# Shaping a minibinder against L-2-amino-thiazoline-4-carboxylic acid hydrolase

The target is an L-2-amino-thiazoline-4-carboxylic acid hydrolase from Methanomicrobiaceae, or possibly one domain of it. The binding site is mostly helical and mixes exposed hydrophobic side chains with charged ones, notably lysine and arginine.

Target sequence: MVQQLQREIPAEKRWDIATRCSDMMPFVYSQAFRKIAPERQEEINKAETEIWREFGKRQGDIAKSIGYPVSSATEVAKTFNEISRTILGPQLQCRITQEKGDSVTIITEQCPMATNTERFGAEARHTCELCNAYGKASIESLNPKYHISSERHMCMGDSSCQMTIKKT

Starting minibinder, 79 residues long: MSSSSSKKLEYAKYAAFILMGSFIPDPDVLDSFAEDLENAEDFEEIRAVMEEYYNRYLPGIKDVVSLEYFMDNVKDFYN

Folding the sequences together gives this model.
Amino acid sequence: MVQQLQREIPAEKRWDIATRCSDMMPFVYSQAFRKIAPERQEEINKAETEIWREFGKRQGDIAKSIGYPVSSATEVAKTFNEISRTILGPQLQCRITQEKGDSVTIITEQCPMATNTERFGAEARHTCELCNAYGKASIESLNPKYHISSERHMCMGDSSCQMTIKKT
Amino acid sequence: MSSSSSKKLEYAKYAAFILMGSFIPDPDVLDSFAEDLENAEDFEEIRAVMEEYYNRYLPGIKDVVSLEYFMDNVKDFYN
């Protein structure tokens, strides 16, 4: 009789595994293409940044489809975090701090982008560029009355990422 | 009824199979990988199985994805 791995894996564990697979693929392809065409690094950087920007632009359609609210800085931040965590997985760990006025700060202390930048030896400045393009496009897509700015970056050696969302 | 410690071992085996096994192109090798993982009794045995298959059967990926990457990710499910 052929032995098989047990199939009763909880949905949360399957989500964790699936997002680790999807989180590594940008880095795997990036490293492979940079080895094939080492003279085209800047072209690859630009293409990757545009891909992440386009990925961020889908946040508004996703939020509308699943009914997530986007009418305040708090709602935009929570929706952005929930959609991003769904896509990047449970290794993305953030907390949201409300500020005075219609403003919030997102503090990220664990992130698969930072982990994989280290593990794959990717260029930290470029990873920050991808994350910034994704974040800016995401907030614009969710509600164009708001913008996001980044003050601290784990990929650049900070202990956390720190981002602020407030009205433009 | 299964114990919670045997569930961690099952999670780690499944994670190893999906994460690393996705790169094994030969279905007969993939079947033997699954069988060897199923027979592992602790994480160190899972680790030994992963190392054997990584070194012998993962064509074209050794220059891009390290064994350490797979090991670290799989260990998270055992903890």

At the outset, binder helix 1 lies along target L5, I9, I17, C21 and M24. A binder loop reaches target V28 and K35, helix 4 meets target R20, R119 and F120, and helix 2 touches the target near its N-terminus.

All structures and effects described here are predicted by a model, and none has been tested in an experiment. Each mutant is built from and compared with the parent, meaning the best design so far.

## Helix 1 and its neighbours across the interface

The first mutant is L19->Y + Y69->I. In the parent, L19 of helix 1 rests against target I17, R20 and C21, while Y69 of helix 4 lies against target M24, R119 and F120. The predicted effect is negative, and the parent stays. The mutant cannot be placed reliably on the target. Tyrosine may be too bulky at 19, or isoleucine may cover too little surface at 69, but the two effects cannot be separated.

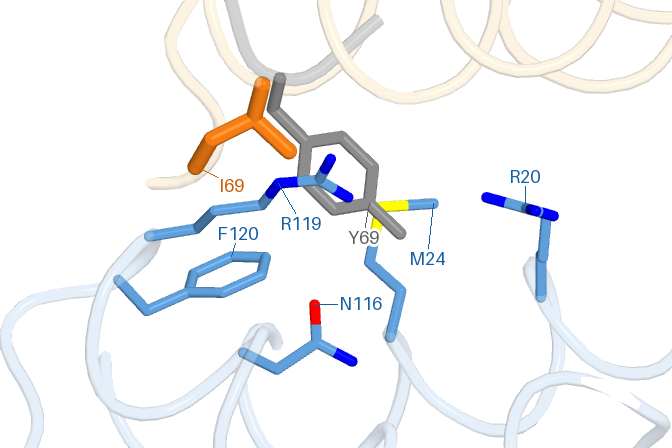
Binder Y69->I near target M24, R119 and F120, with the old side chain gray, the new one orange and target residues blue. In every panel, a dashed line is a polar contact in that particular model; some don't hold up in repeat predictions, and the text doesn't count them.

Next comes E10->L + F23->L + V64->I. Binder E10 only grazes target I9, F23 touches target M24, and the loop residue V64 touches target V28. The predicted effect is strongly positive, and all three substitutions pass into the new parent.

L10 now sits against target L5 and I9, L23 meets target M25, and I64 reaches target Q31, A32, K35 and F120. Elsewhere, binder Y69 gains a hydrogen bond to target N116 and F70 settles against target M24, while binder K13 leaves target L5. Better hydrophobic fit along the site is a plausible cause, though no single substitution can take the credit.

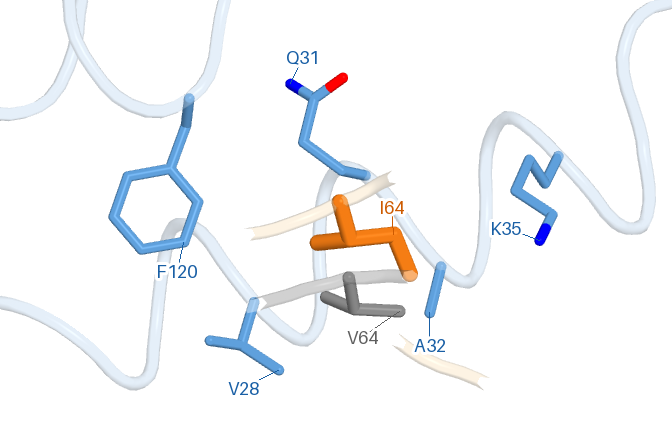
Binder V64->I among target V28, Q31, A32, K35 and F120.

E38->R + I64->A + F77->Y changes three separate regions. E38 in helix 2 touches target M1, I64 contacts target Q31, A32, K35 and F120, and F77 in helix 4 lies against target K13, D16, I17 and R20. Here the predicted effect is large and negative, so the parent is kept. No dependable binding arrangement emerges. Alanine could leave a gap under the loop, and the added hydroxyl at 77 or the reversed charge at 38 could also contribute.

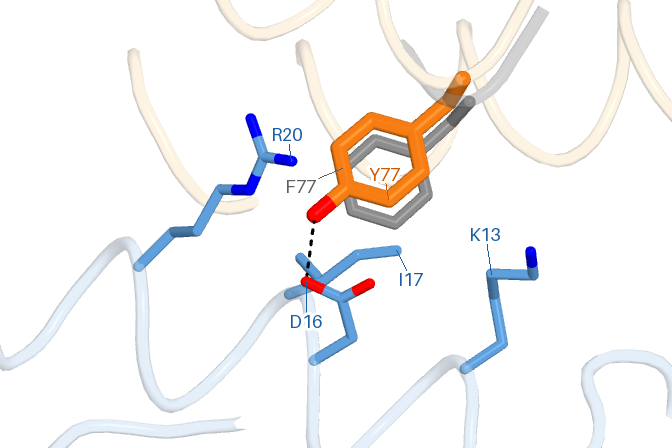
Binder F77->Y beside target K13, D16, I17 and R20.

E38->D shortens the acidic side chain that touches target M1. The predicted effect is neutral, and E38 stays. Aspartate still reaches target M1, which suggests that exact length matters little at this edge.

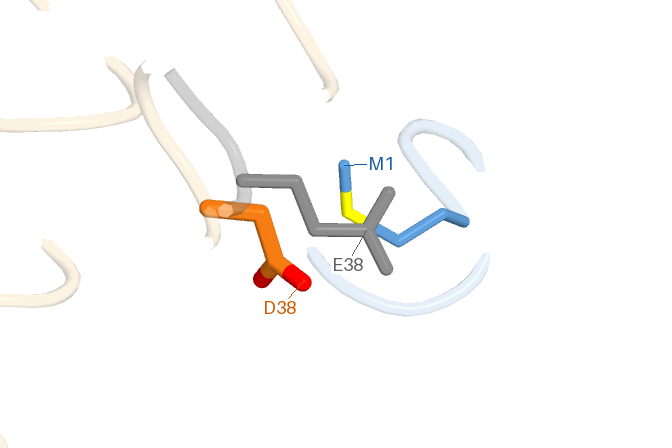
Binder E38->D next to target M1.

In I64->H + D72->W, the residues replaced are the loop isoleucine, lying against target Q31, A32, K35 and F120, and an aspartate that forms a salt bridge with target R119. The pair has a strongly negative predicted effect and is dropped. The model finds no convincing complex. Tryptophan cannot supply the charge that paired with the arginine, and the more polar histidine may fit poorly where isoleucine sat.

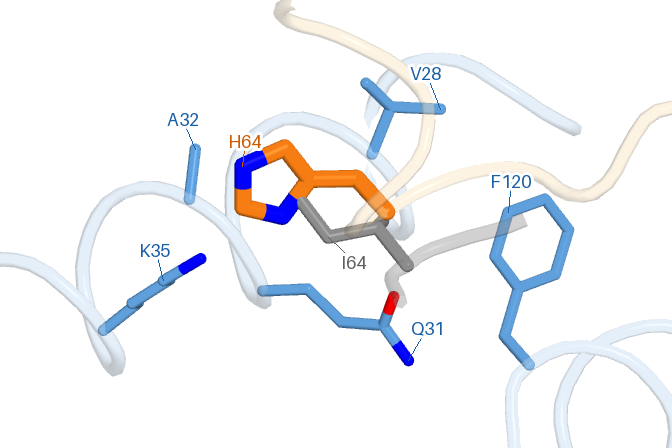
Binder I64->H with target V28, Q31, A32, K35 and F120.

## The start of helix 1 and the start of helix 4

Y11->W + L30->K replaces a ring lying against target I9, P10 and K13, along with a helix 2 leucine that has no lasting contact with the target. The predicted effect is positive, and both substitutions are carried forward. W11 touches the same target residues as the tyrosine, and K30 makes no steady contact. The broader indole may cover that patch better, or lysine may suit the binder's own surface; the contacts do not settle which.

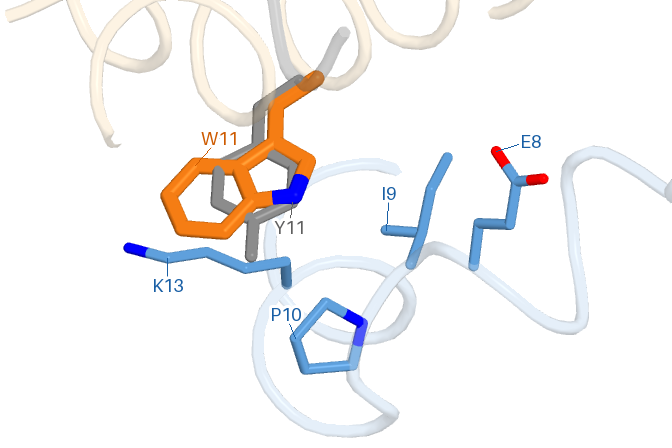
Binder Y11->W near target E8, I9, P10 and K13.

The next mutant is I64->G + Y69->E. In this parent, I64 touches target Q31, A32 and F120. Y69 lies against target M24, N116, R119 and F120, with a hydrogen bond to that asparagine. The predicted effect is strongly negative, leaving the parent in place. The mutant's position on the target is uncertain. Glycine removes a side chain and tends to loosen a loop, while glutamate puts a charge near hydrophobic residues, so either could be costly.

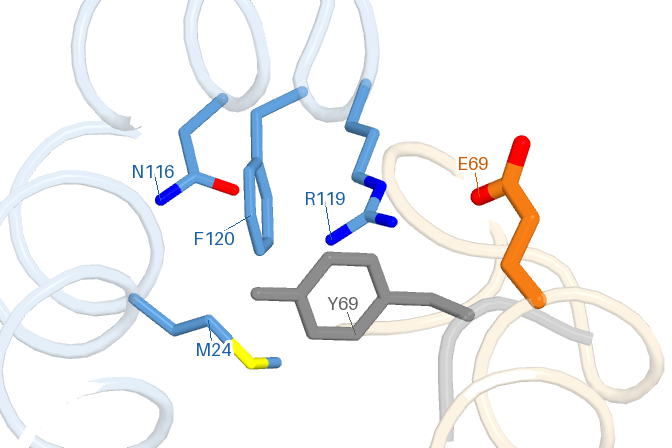
Binder Y69->E facing target M24, N116, R119 and F120.

W11->E + Y69->E exchanges two rings for acids: one against target I9, P10 and K13, the other against target M24, N116, R119 and F120. A large negative effect is predicted, and neither substitution is kept. The model gives no trustworthy contacts. Although each position neighbours a positive target residue, the chance of a salt bridge apparently does not repay the combined loss of aromatic surface.

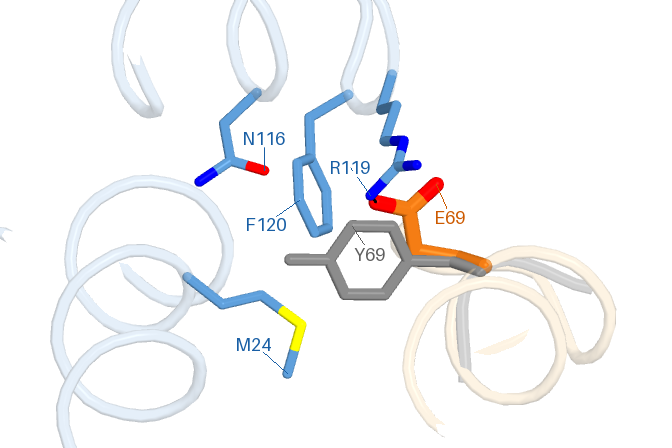
Binder Y69->E with target M24, N116, R119 and F120 around it.

K7->R alters an early helix 1 residue that has no persistent target contact. Essentially no effect is predicted, and K7 remains. Arginine finds no steady partner either, so the swap probably leaves the interface as it was.

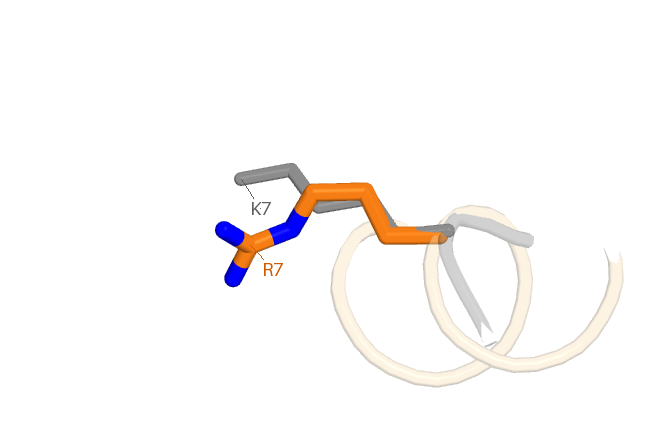
Binder K7->R, with no target residue close enough to be drawn.

F70->L puts a smaller hydrophobic residue in place of a helix 4 ring that rests on target M24. Its predicted effect is positive, and L70 joins the parent. Leucine itself hardly reaches target M24, but binder L19 now contacts that methionine and binder V65 gains contact with target V28. Removing bulk seems to let other side chains settle closer, which shows why a substitution should be judged by its surroundings as well as its own contacts.

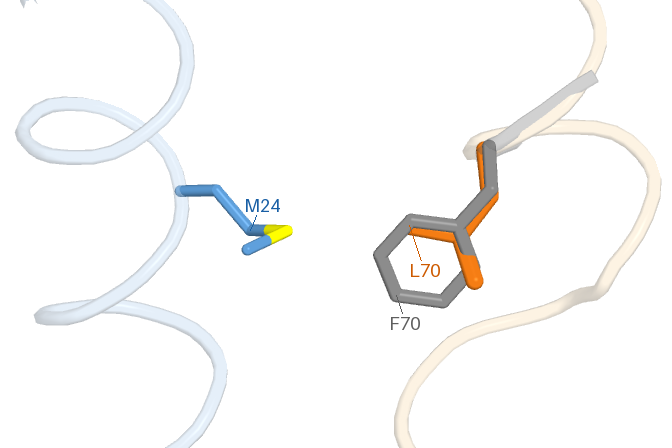
Binder F70->L beside target M24.

## Around target I17 and R20

In A34->I + N73->Y + F77->W, every side chain grows. A34 just brushes target M1, N73 lies against target R20 and hydrogen-bonds to it, and F77 touches target D16, I17 and R20. The predicted effect is negative and large, so the parent stands. No reliable complex is obtained. Two enlarged side chains a helical turn apart might crowd target R20, although a contribution from position 34 cannot be excluded.

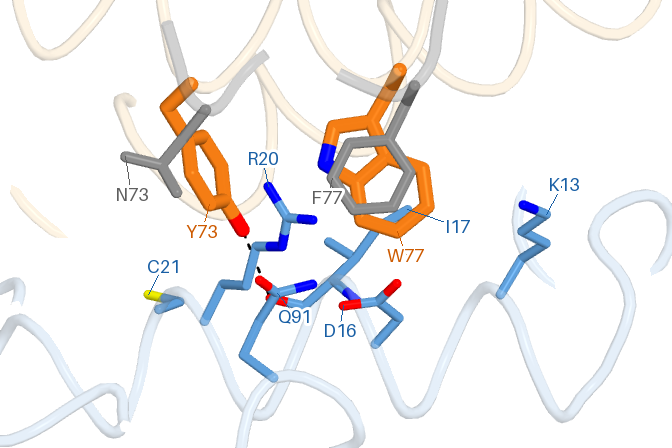
Binder F77->W + N73->Y near target K13, D16, I17, R20 and C21.

L19->D changes the helix 1 leucine that now contacts target R20, C21 and M24. On its own, it has a strongly negative predicted effect, and L19 is retained. Aspartate keeps only the contact with target C21 and forms no salt bridge with target R20. The likely cost is lost hydrophobic packing, together with a charge partly shielded from water. An arginine has a long hydrocarbon stem, so the residue beside it need not be an acid.

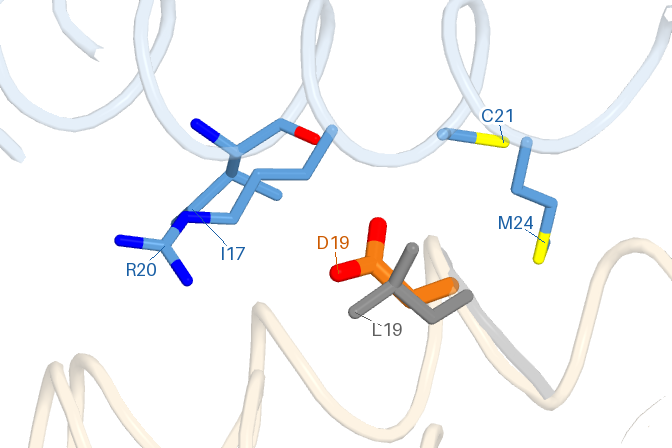
Binder L19->D among target I17, R20, C21 and M24.

D63->L + N73->Q + F77->I involves the loop's salt bridge to target K35, the hydrogen bond to target R20, and the ring against target D16, I17 and R20, respectively. Together they have a negative predicted effect, and the parent is unchanged. Q73 keeps the hydrogen bond and I77 keeps the ring's partners, but L63 loses the salt bridge and only skims target K35. Binder positions 73 and 76 no longer pack against target R20, and V65 leaves target V28. The lost charge pair and the looser packing may both contribute.

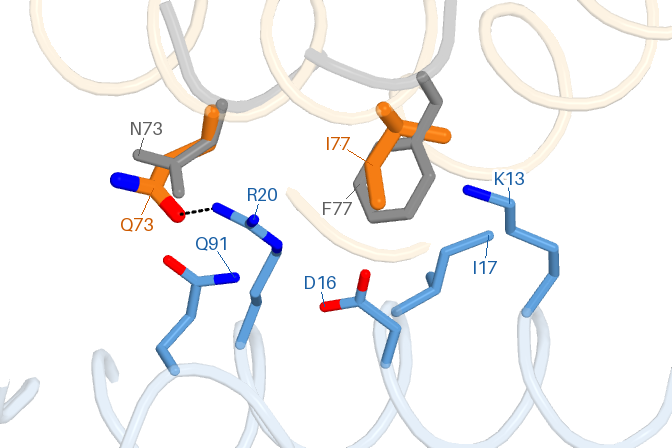
Binder F77->I + N73->Q beside target K13, D16, I17 and R20.

## Along helix 1 and the loops

L10->K places a charge where leucine touches target L5 and I9. The predicted effect is about nil, so L10 stays. Lysine retains target L5, loses target I9 and forms a salt bridge with target E8. The new charge pair appears to offset the lost packing.

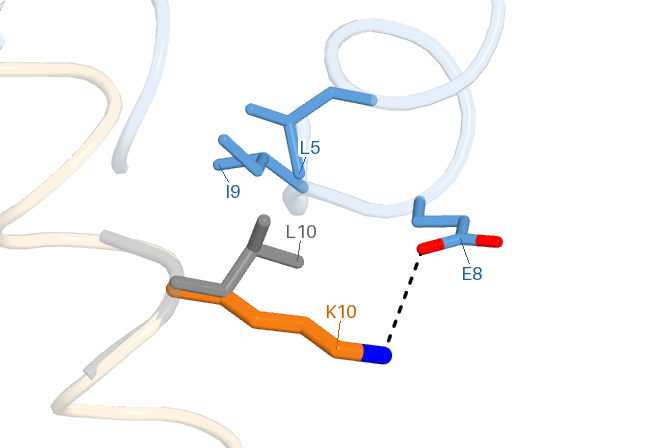
Binder L10->K near target L5, E8 and I9.

P25->S replaces a loop proline with no steady partner on the target. The prediction is essentially unchanged, and the parent keeps P25. Serine makes no lasting contact either, and the stiffness of proline seems dispensable here.

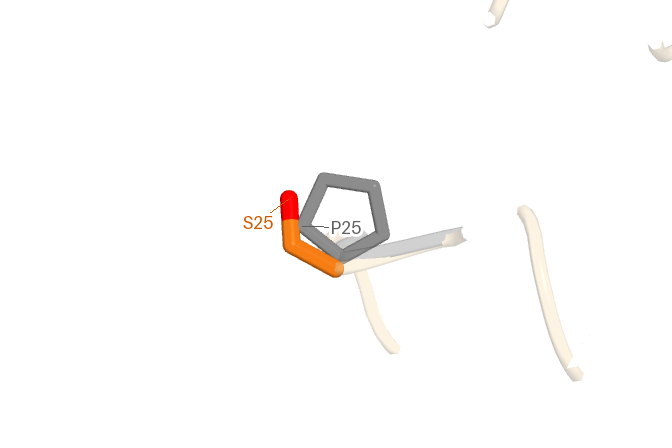
Binder P25->S, with no target residue near enough to show.

In W11->I + V65->W, the original tryptophan covers target I9, P10 and K13, and the valine contacts target V28 and F120. The predicted effect is strongly negative, and the mutant is set aside. How it would sit on the target is unclear. Isoleucine may cover too little at 11, tryptophan may overfill the space at 65, or both.

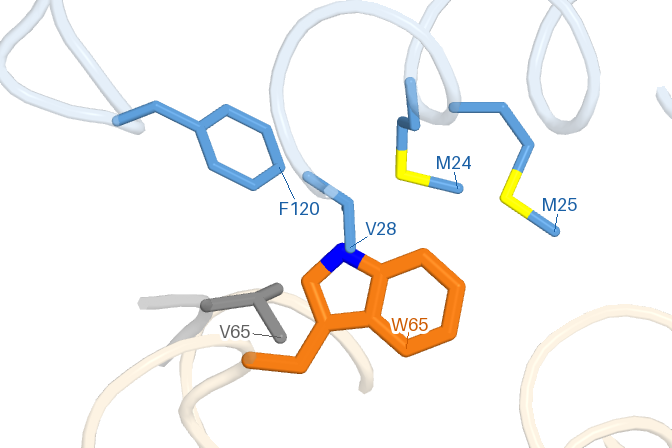
Binder V65->W with target M24, M25, V28 and F120.

A15->L enlarges a helix 1 residue whose methyl group rests on target I17. This brings a large negative predicted effect, and A15 stays. Leucine touches both target I17 and R20, yet binder L19 and D76 lose their packing against that arginine, and L10 loses target I9. The larger side chain probably acts as a wedge, gaining local contact while holding other parts of the interface apart.

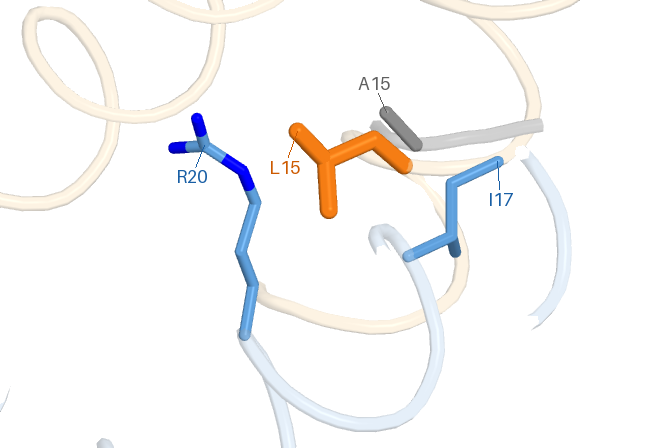
Binder A15->L against target I17 and R20.

## The whole interface

The best design carries E10->L + Y11->W + F23->L + L30->K + V64->I + F70->L. Relative to the starting design, the combined predicted effect is strongly positive, and the interface is modelled with confidence.

Final sequence: MSSSSSKKLLWAKYAAFILMGSLIPDPDVKDSFAEDLENAEDFEEIRAVMEEYYNRYLPGIKDIVSLEYLMDNVKDFYN

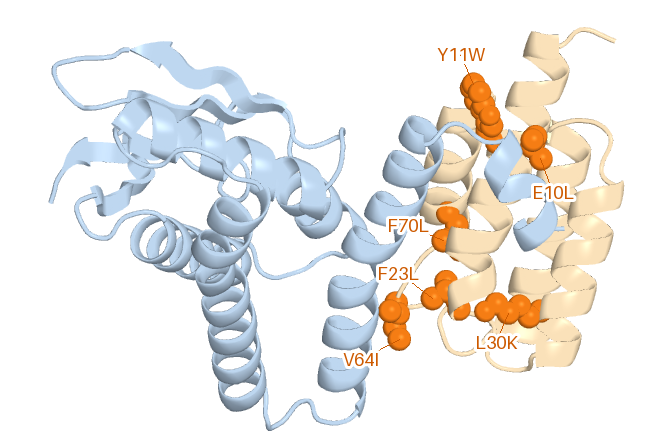
The final complex, with the target pale blue, the binder pale orange and the side chains that differ from the start as orange spheres.

The predictions favor a largely hydrophobic face on binder helix 1, with side chains sized to their places. The clearest evidence comes from single substitutions: small A15 against target I17 is much preferred to leucine, and nonpolar L19 against target R20, C21 and M24 is much preferred to aspartate. Binder W11 over target I9, P10 and K13, and L23 against target M24, M25 and V28, are supported only as parts of combined mutants. Position 10 accepts leucine or lysine. Binder Y14, F17 and I18 complete this face but are never varied.

In the loop, the favored design has medium-sized hydrophobic I64 and V65 around target V28, with acidic D63 paired to target K35. On helix 4, it keeps aromatic Y69 and F77, a hydrogen bond from N73 to target R20, and salt bridges from D72 to target R119 and from D76 to target R20. None of these is tested alone, whereas the preference for leucine over phenylalanine at 70 is.

The predictions argue against extra bulk at 15 and an acid at 19. Less directly, they discourage stripping the side chain from 64, removing the rings at 11 and 69, and putting large aromatics at 65, 72 or 73. Modest changes at the peripheral binder positions 7, 25 and 38 are expected to make little difference.